# Changing a nanobody against acyl carrier protein

The target is an acyl carrier protein from Sulfuricurvum sp., one of a family of small proteins that carry growing acyl chains between enzymes.

Target sequence: MTKQDLITEIEDILQVDEGSLNEETALASLEDWDSLAFISIIALFDKKLSKKVSLDELKQCQSVGDIIALSGI

The starting binder is a nanobody (VHH): QVQLQESGGGLVQAGDSLRLSCTTSGSISSDYILGWFRQAPGEEREFGASIGSDDLTLYADSVKGRFTISRDNAKNTVYLQMNSLKAEDTAVYYCAAIRLRIRSSGEPYVYWGQGTQVTVSS

This is the structural model for those sequences.
Amino acid sequence: MTKQDLITEIEDILQVDEGSLNEETALASLEDWDSLAFISIIALFDKKLSKKVSLDELKQCQSVGDIIALSGI
Amino acid sequence: QVQLQESGGGLVQAGDSLRLSCTTSGSISSDYILGWFRQAPGEEREFGASIGSDDLTLYADSVKGRFTISRDNAKNTVYLQMNSLKAEDTAVYYCAAIRLRIRSSGEPYVYWGQGTQVTVSS
Repeated sequence: MTKQDLITEIEDILQVDEGSLNEETALASLEDWDSLAFISIIALFDKKLSKKVSLDELKQCQSVGDIIALSGI
Repeated sequence: QVQLQESGGGLVQAGDSLRLSCTTSGSISSDYILGWFRQAPGEEREFGASIGSDDLTLYADSVKGRFTISRDNAKNTVYLQMNSLKAEDTAVYYCAAIRLRIRSSGEPYVYWGQGTQVTVSS
């Protein structure tokens, strides 16, 4: 899985248009950055990346790039 | 289309236990995880617990150690065992099915139940 593949999955989870996010995008600007998104990202990391990430780690993220950094890609 | 129906809510005393059940209207795709959310009056709906198709469980810190989520796939049912209940656990509890996004599909992102009231008196 590439960084762009992960960004595309995040776009689907956040219900935004393909190509609308980049690493600098502020999560606070996104309407659907909420607990449903957190759960979906945790499941994505576990299922697609075999990586565990916590709810608290996601809550501390401020940008899409912060989510990418948690993935280790 | 997926329909979710909660049951098991009620009025209990602080320290009591209660088990909620959520029955789905049929088999849910493995692309969905199942969970419980709750909403206290005047508050936003908050995450409580979830269980994935691989039985990975997640809990909010506020309920960790007191609540246990489980599932019975033969009955299309997910359970929330709530122990050591506190007044702050008072809320409407909603069952949800949340789609793991693997690729585009016509299926909704989230299915919600109608909610079941849990009231914990002190």

Numbering is sequential along each chain and follows no antibody scheme. All structures and effects on binding here are computed predictions, not laboratory measurements.

The site on the target is mostly helical. It offers the hydrophobic residues Leu36, Ile39, Ile42, Ala43 and Leu55, the polar Gln15 and Ser40, the acidic Glu9, Asp12, Asp32, Asp34, Asp46 and Asp56, and the basic Lys47 and Lys52. The nanobody meets the target with its three binding loops, CDR1 to CDR3, and its framework residues Phe37 and Phe47.

Each candidate is built on and compared with the reference, the best design so far, which is initially the starting nanobody.

## Candidate 1: S53G/L56F

S53G/L56F leaves predicted affinity about the same, and the reference stands. In CDR2, glycine gives up Ser53's faint contact with target Lys47, while Phe56 rests against target Lys52 where leucine lay against target Asp46.

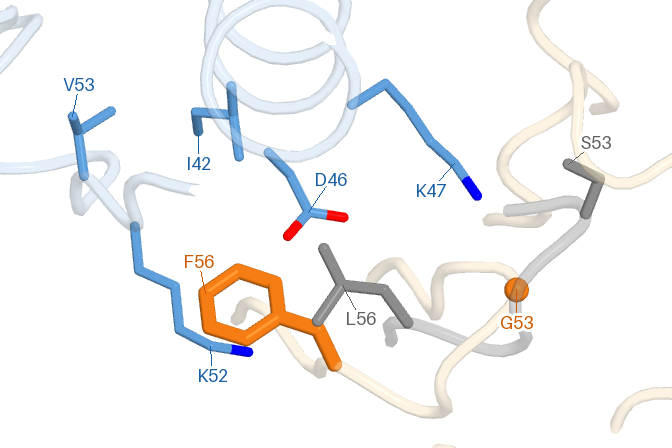
S53G/L56F, with old side chains in gray, new in orange, and target residues including Asp46, Lys47 and Lys52 in blue. These views use one predicted model apiece and draw its polar contacts as dashes; some don't hold up in repeat predictions, and the text doesn't count them.

## Candidate 2: G52L/I102R

G52L/I102R is predicted to bind more tightly and becomes the reference. Neither original residue had a steady target contact. Leu52 in CDR2 now meets target Ile42 and Ala43, plausibly covering nonpolar surface that glycine could not. Arg102 in CDR3 lies against target Ile13 and Gln15, hydrogen-bonds to the backbone of that isoleucine, and uses its own backbone to bond to target Asp12. Either change could account for the gain.

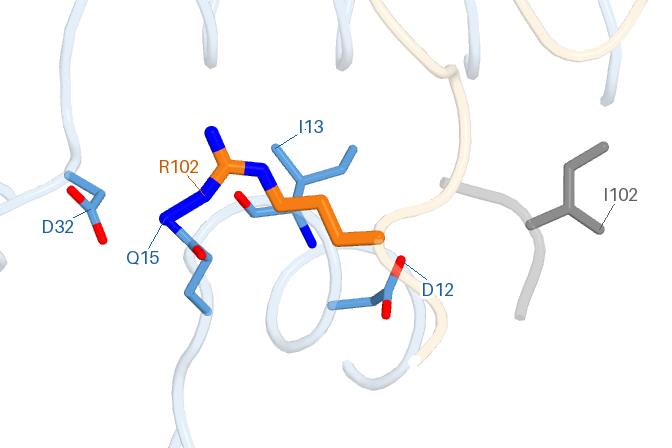
I102R near target Asp12, Ile13 and Gln15, with the old binder laid onto the new pose.

## Candidate 3: I98V/R102K

I98V/R102K is computed to be roughly neutral and is not kept. In CDR3, the smaller Val98 still reaches target Leu36. Lys102 retains the backbone bond to target Asp12 and trades the bond to target Ile13 for one to target Ser40. Binder Arg103 gains a salt bridge with target Asp12, without net benefit.

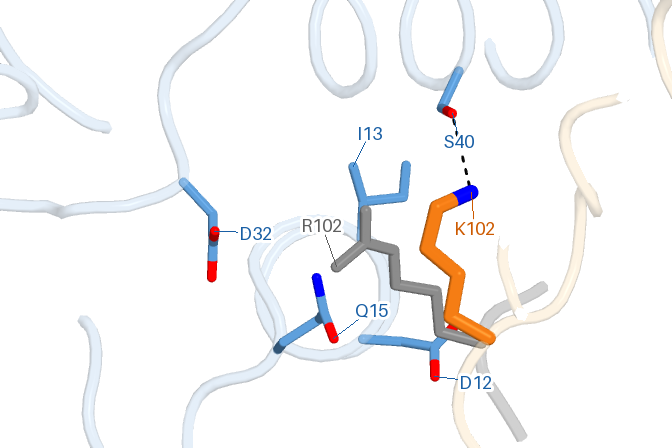
R102K with target Asp12, Ile13, Gln15 and Ser40.

## Candidate 4: L56R/R102M

Predicted affinity falls with L56R/R102M, so both changes are dropped. Arg56 replaces leucine's packing against target Asp46 with a salt bridge, but also brings positive charge near target Lys52. Met102 holds none of arginine's contacts. Charge repulsion, the lost CDR3 contacts or both may outweigh the new bridge.

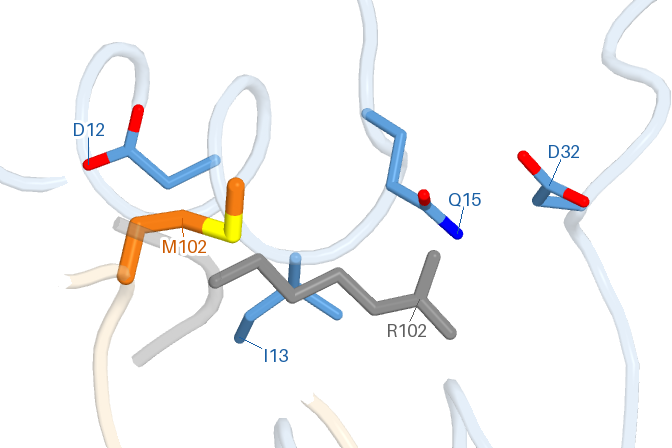
R102M with target Asp12, Ile13, Gln15 and Asp32.

## Candidate 5: Y109T

By the model, Y109T is about as likely to bind as the reference, which stays. Tyr109 in CDR3 lay against target Leu36 and hydrogen-bonded to that residue's backbone and to target Ser40. Threonine only grazes target Gln15. The tyrosine's contacts seem dispensable, although a new backbone bond from binder Ser30 to target Lys47 may compensate.

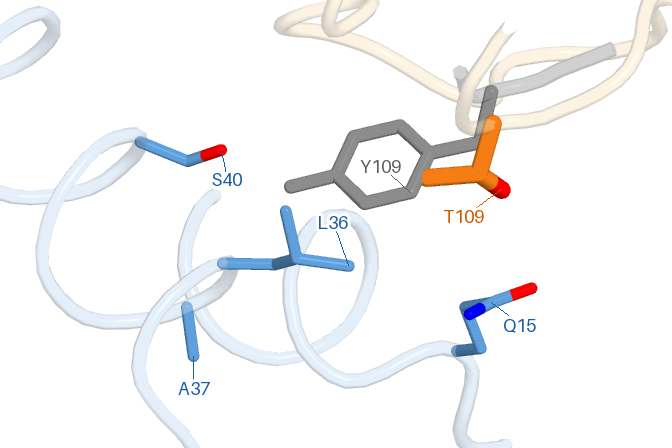
Y109T with target Gln15, Leu36 and Ser40.

## Candidate 6: D54E/R102I

D54E/R102I makes little difference to predicted binding and is set aside. Neither acid at CDR2 position 54 has a steady target contact. Ile102 loses arginine's hydrogen bonds but sits against target Asp12 and Ile13, and binder Arg103 again forms a salt bridge with that aspartate, perhaps making up the loss.

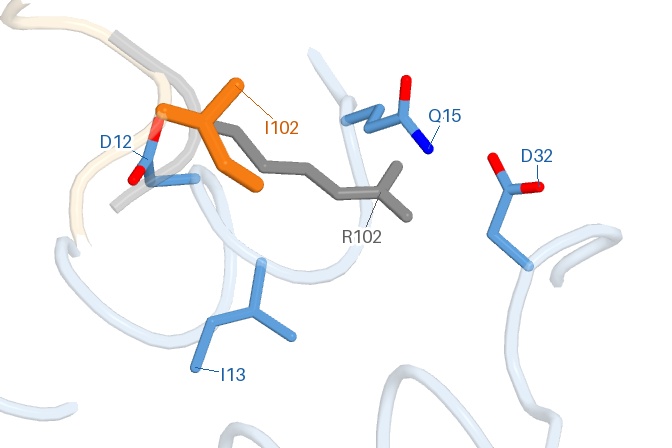
R102I beside target Asp12, Ile13 and Gln15.

## Candidate 7: S53D/I98M

S53D/I98M is a poorer predicted binder and is not carried forward. Ser53 only brushed target Asp46, and aspartate puts a like charge beside it. Met98 extends from target Leu36 to Ile39, while binder Leu100 leaves target Lys47 and binder Arg102 loses its bond to target Ile13. Repulsion is one plausible cause, and a longer side chain disturbing CDR3 is another.

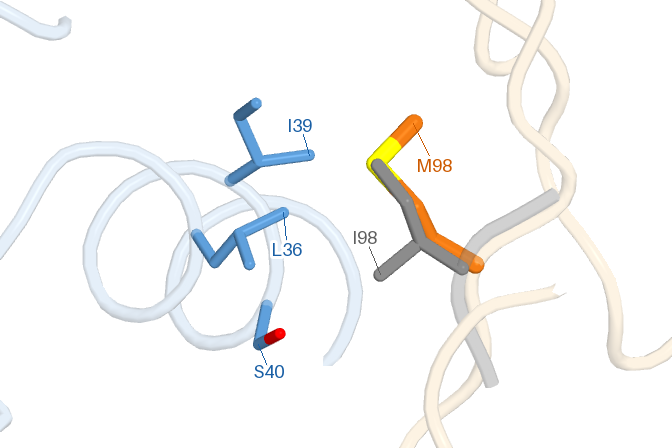
I98M with target Leu36, Ile39 and Ser40.

## Candidate 8: L58Y/Y59R

L58Y/Y59R is predicted to bind far more weakly, and the reference holds. In CDR2, Tyr58 keeps leucine's contact with target Ile42 and adds packing and a hydrogen bond at target Leu55, while Arg59 loses tyrosine's light touch there. Binder Leu52 comes off target Ile42, which suggests that the larger ring displaces a neighbor, though the two changes cannot be separated.

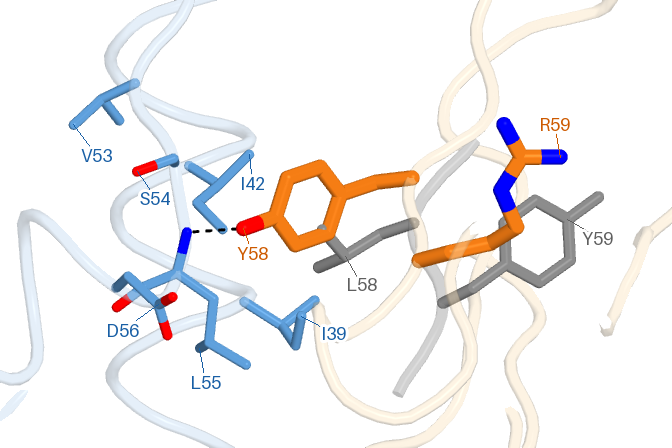
L58Y/Y59R with target Ile39, Ile42 and Leu55.

## Candidate 9: L34M/L52V

Predicted affinity rises with L34M/L52V, and both changes enter the reference. Position 34 in CDR1 has no steady target contact before or after. Val52 keeps target Ala43 but gives up target Ile42, so the contacts do not explain the gain. A compact valine may fit more easily, or methionine may adjust the nanobody's own packing.

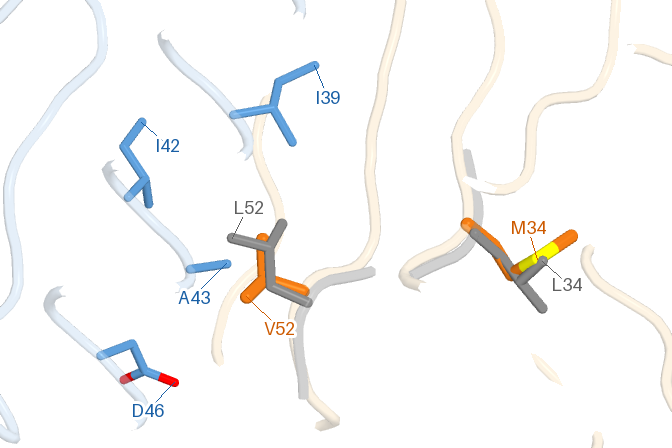
L34M/L52V with target Ile39, Ile42, Ala43 and Asp46.

## Candidate 10: S53L/Y109W

S53L/Y109W is computed to be strongly unfavorable and is discarded. Leu53 presses against target Asp46, which serine only grazed, and binder Leu56 loses its place there. Trp109 keeps target Leu36 but lacks tyrosine's bond to target Ser40. Binder Leu58 and Ile98 both leave target Ile39. Added bulk at either position may unseat the interface, despite a new salt bridge from binder Asp31 to target Lys47.

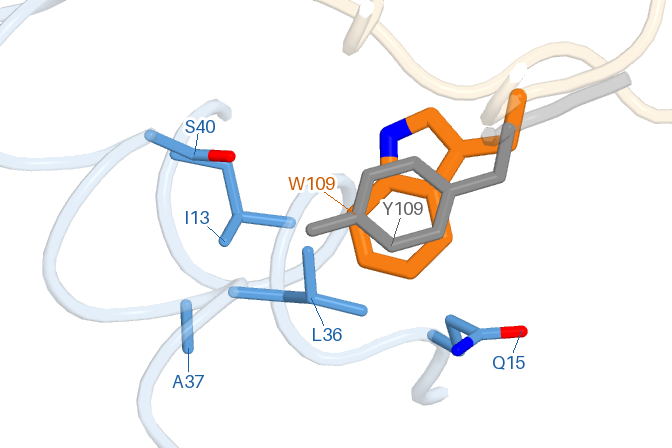
Y109W with target Gln15, Leu36 and Ser40.

## Candidate 11: I98Y

I98Y alone makes a much poorer predicted binder, so isoleucine stays. Tyrosine touches target Leu36 and Ile39, as isoleucine does in this reference, but binder Ile33 loses target Ile39. The likely reading is that this hydrophobic spot has too little room for a large ring with a polar tip.

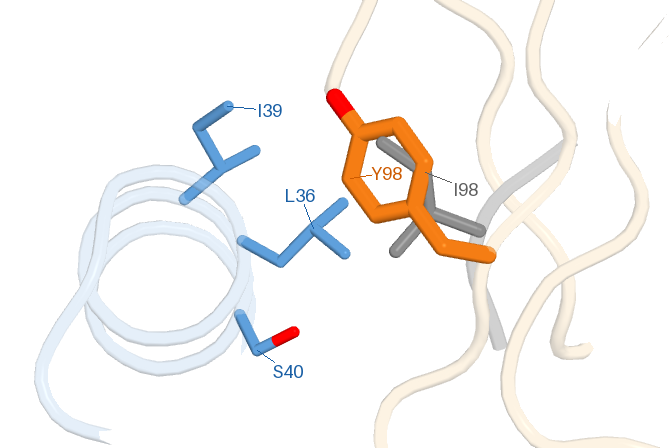
I98Y with target Leu36, Ile39 and Ser40.

## Candidate 12: R101N/R102K

With R101N/R102K, predicted affinity holds level and the reference is unchanged. Asn101 in CDR3 only brushes target Asp12, shedding both a salt bridge with target Glu9 and a like-charge approach to target Lys48, effects that may cancel. Lys102 stays on target Asp12 but lets go of target Ile13 and Gln15.

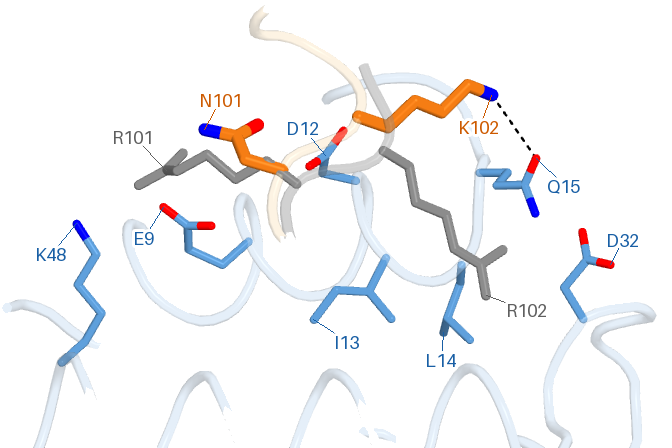
R101N/R102K with target Glu9, Asp12, Ile13, Gln15 and Lys48.

## Candidate 13: R102I

R102I by itself is predicted to bind about equally well and is not adopted. Isoleucine keeps none of arginine's contacts with target Asp12, Ile13 and Gln15, so these appear to contribute little. This hints that position 52 drove the gain in candidate 2, although the reference has changed since then.

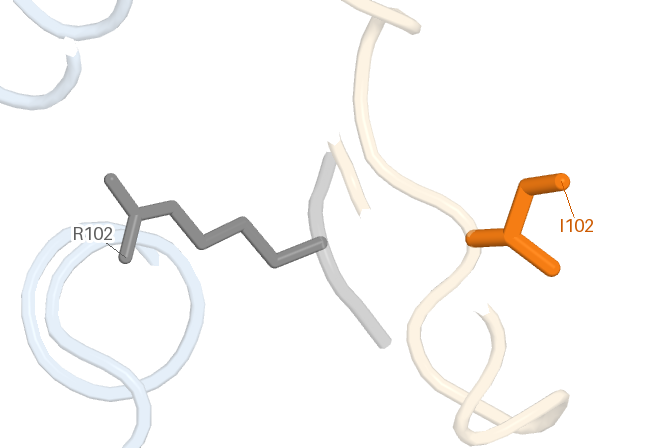
R102I, with the old binder laid onto the new pose and no target residue close enough to be drawn.

## Candidate 14: R102I/Y109T

The computed effect of R102I/Y109T is close to nil, and neither change is kept. Ile102 touches target Ile13 and Gln15 without arginine's hydrogen bonds. Thr109 exchanges tyrosine's contacts with target Leu36 and Ser40 for a hydrogen bond to target Gln15. Both positions tolerate smaller side chains, even together.

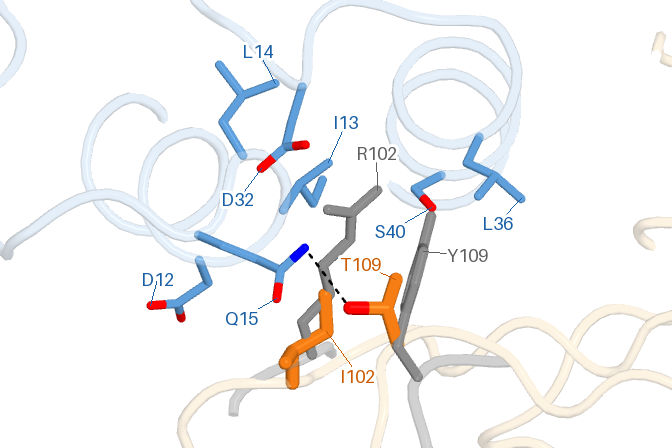
R102I/Y109T with target Ile13, Gln15, Leu36 and Ser40.

## Candidate 15: L100I/R103H

L100I/R103H is a comparable predicted binder, leaving the reference in place. In CDR3, Ile100 meets target Ala43 and Lys47 just as its isomer leucine does. His103 loses arginine's contacts with target Gln15 and Val16 but keeps the bond from its own backbone to target Asp12, a kind of bond that needs no particular side chain.

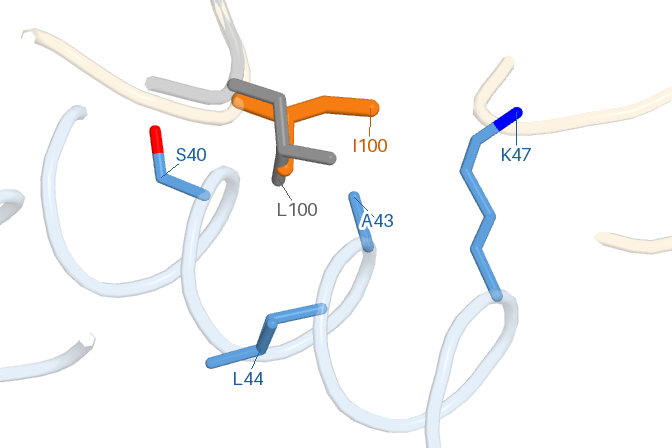
L100I with target Ser40, Ala43, Leu44 and Lys47.

## Candidate 16: Y109R

Y109R is more likely to bind, by the model, and becomes the reference. Arginine loses the hydrogen bond to target Ser40 but still lies along target Leu36. It also reaches target Gln15, forms salt bridges with target Asp32 and Asp34, and hydrogen-bonds to the backbone of target Asp32. Elsewhere in CDR3, Arg99 pairs with target Asp12, and Arg102 trades its hydrogen bonds for a salt bridge with target Glu9.

Since threonine here was neutral, merely removing tyrosine is unlikely to be the cause. Arginine probably suits this boundary because its long stem covers nonpolar surface while its charged tip reaches the acids.

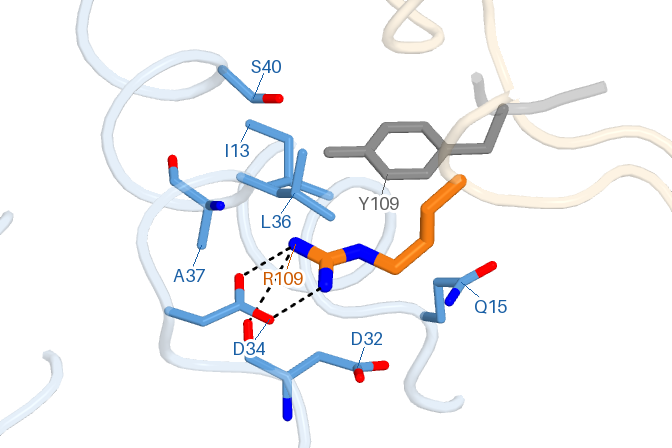
Y109R with target Gln15, Asp32, Asp34 and Leu36.

## Candidate 17: L56K/P108V

Predicted affinity falls sharply with L56K/P108V, and the pair is dropped. Leucine rested on target Asp46, whereas Lys56 only skims target Ile42, Asp46 and Lys52. Position 108 in CDR3 has no steady target contact either way. A positive charge at 56 may be unwelcome, as candidate 4 also suggests, but losing the rigid proline could equally alter the loop.

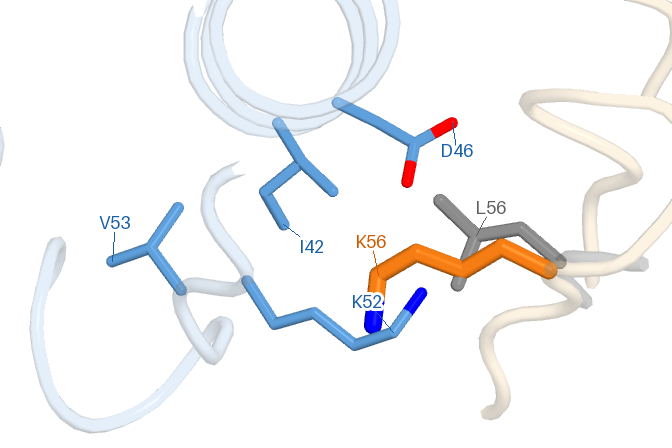
L56K with target Ile42, Asp46 and Lys52.

## Candidate 18: L58W

L58W is predicted to bind much more weakly, so leucine remains. Tryptophan keeps target Ile39 and Ile42 and spreads onto target Ala43, which binder Val52 loses. As with Tyr58, a large ring here comes with a lost contact at binder position 52. This time the change is isolated, strengthening the case for crowding.

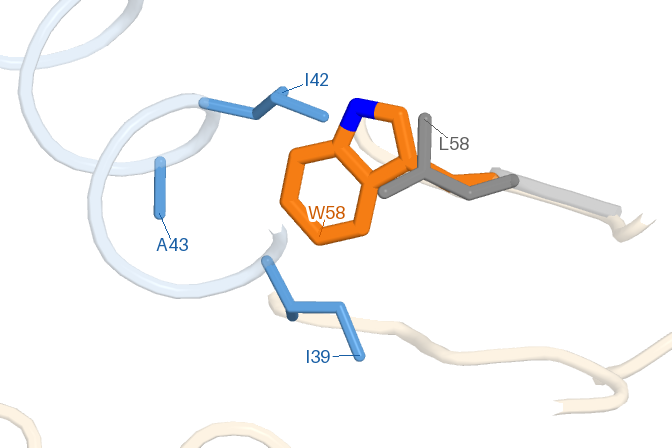
L58W with target Ile39, Ile42 and Ala43.

## Candidate 19: R99P

R99P has no clear effect on predicted affinity and is not retained. Proline removes the CDR3 salt bridge to target Asp12, while binder Arg102 regains its backbone bond to that residue and releases target Glu9. The polar contacts along this edge again appear interchangeable.

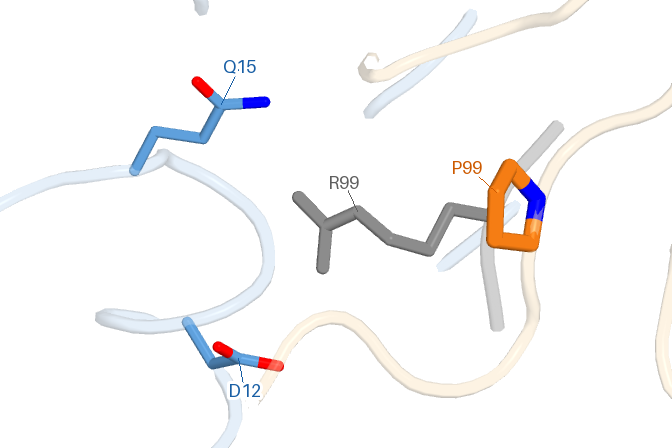
R99P with target Asp12 and Gln15.

## The resulting design

The best design is candidate 16, a far better predicted binder than the start, with a confidently modelled interface. It carries L34M/G52V/I102R/Y109R.

Final sequence: QVQLQESGGGLVQAGDSLRLSCTTSGSISSDYIMGWFRQAPGEEREFGASIVSDDLTLYADSVKGRFTISRDNAKNTVYLQMNSLKAEDTAVYYCAAIRLRRRSSGEPRVYWGQGTQVTVSS

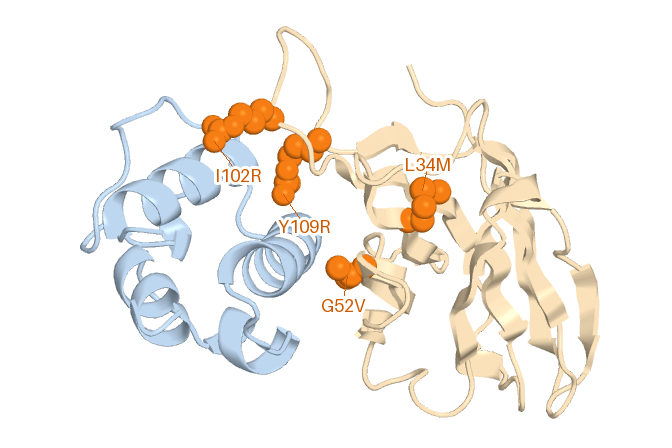
The whole final complex, with the target in pale blue, the binder in pale orange and side chains that differ from the start as orange spheres.

## What this target wants from a binder

The predictions favor a closely fitted hydrophobic center over target Leu36, Ile39, Ile42 and Ala43. Binder Ile33, Phe37, Phe47 and Val110 contribute contacts there but were never varied. Beside them, modest aliphatic side chains do best: valine at 52, which arrived together with Met34, leucine at 58, and isoleucine or perhaps valine at 98. Large aromatic rings at 58 and 98 are computed to be very costly, even when they keep or add contacts.

At the acidic edge, the predictions favor arginine at binder position 109, spanning target Leu36, Asp32 and Asp34. This is the only gain traced to a single change. Binder positions 99 to 103 accept varied replacements, so their individual salt bridges and hydrogen bonds seem to matter less.

Near target Asp46 and Lys52, the predictions favor a small neutral residue at binder position 53 and a hydrophobic one at 56. Acid or bulk at 53, positive charge at 56 and tryptophan at 109 are best avoided, with the caution that each was tested only alongside another change.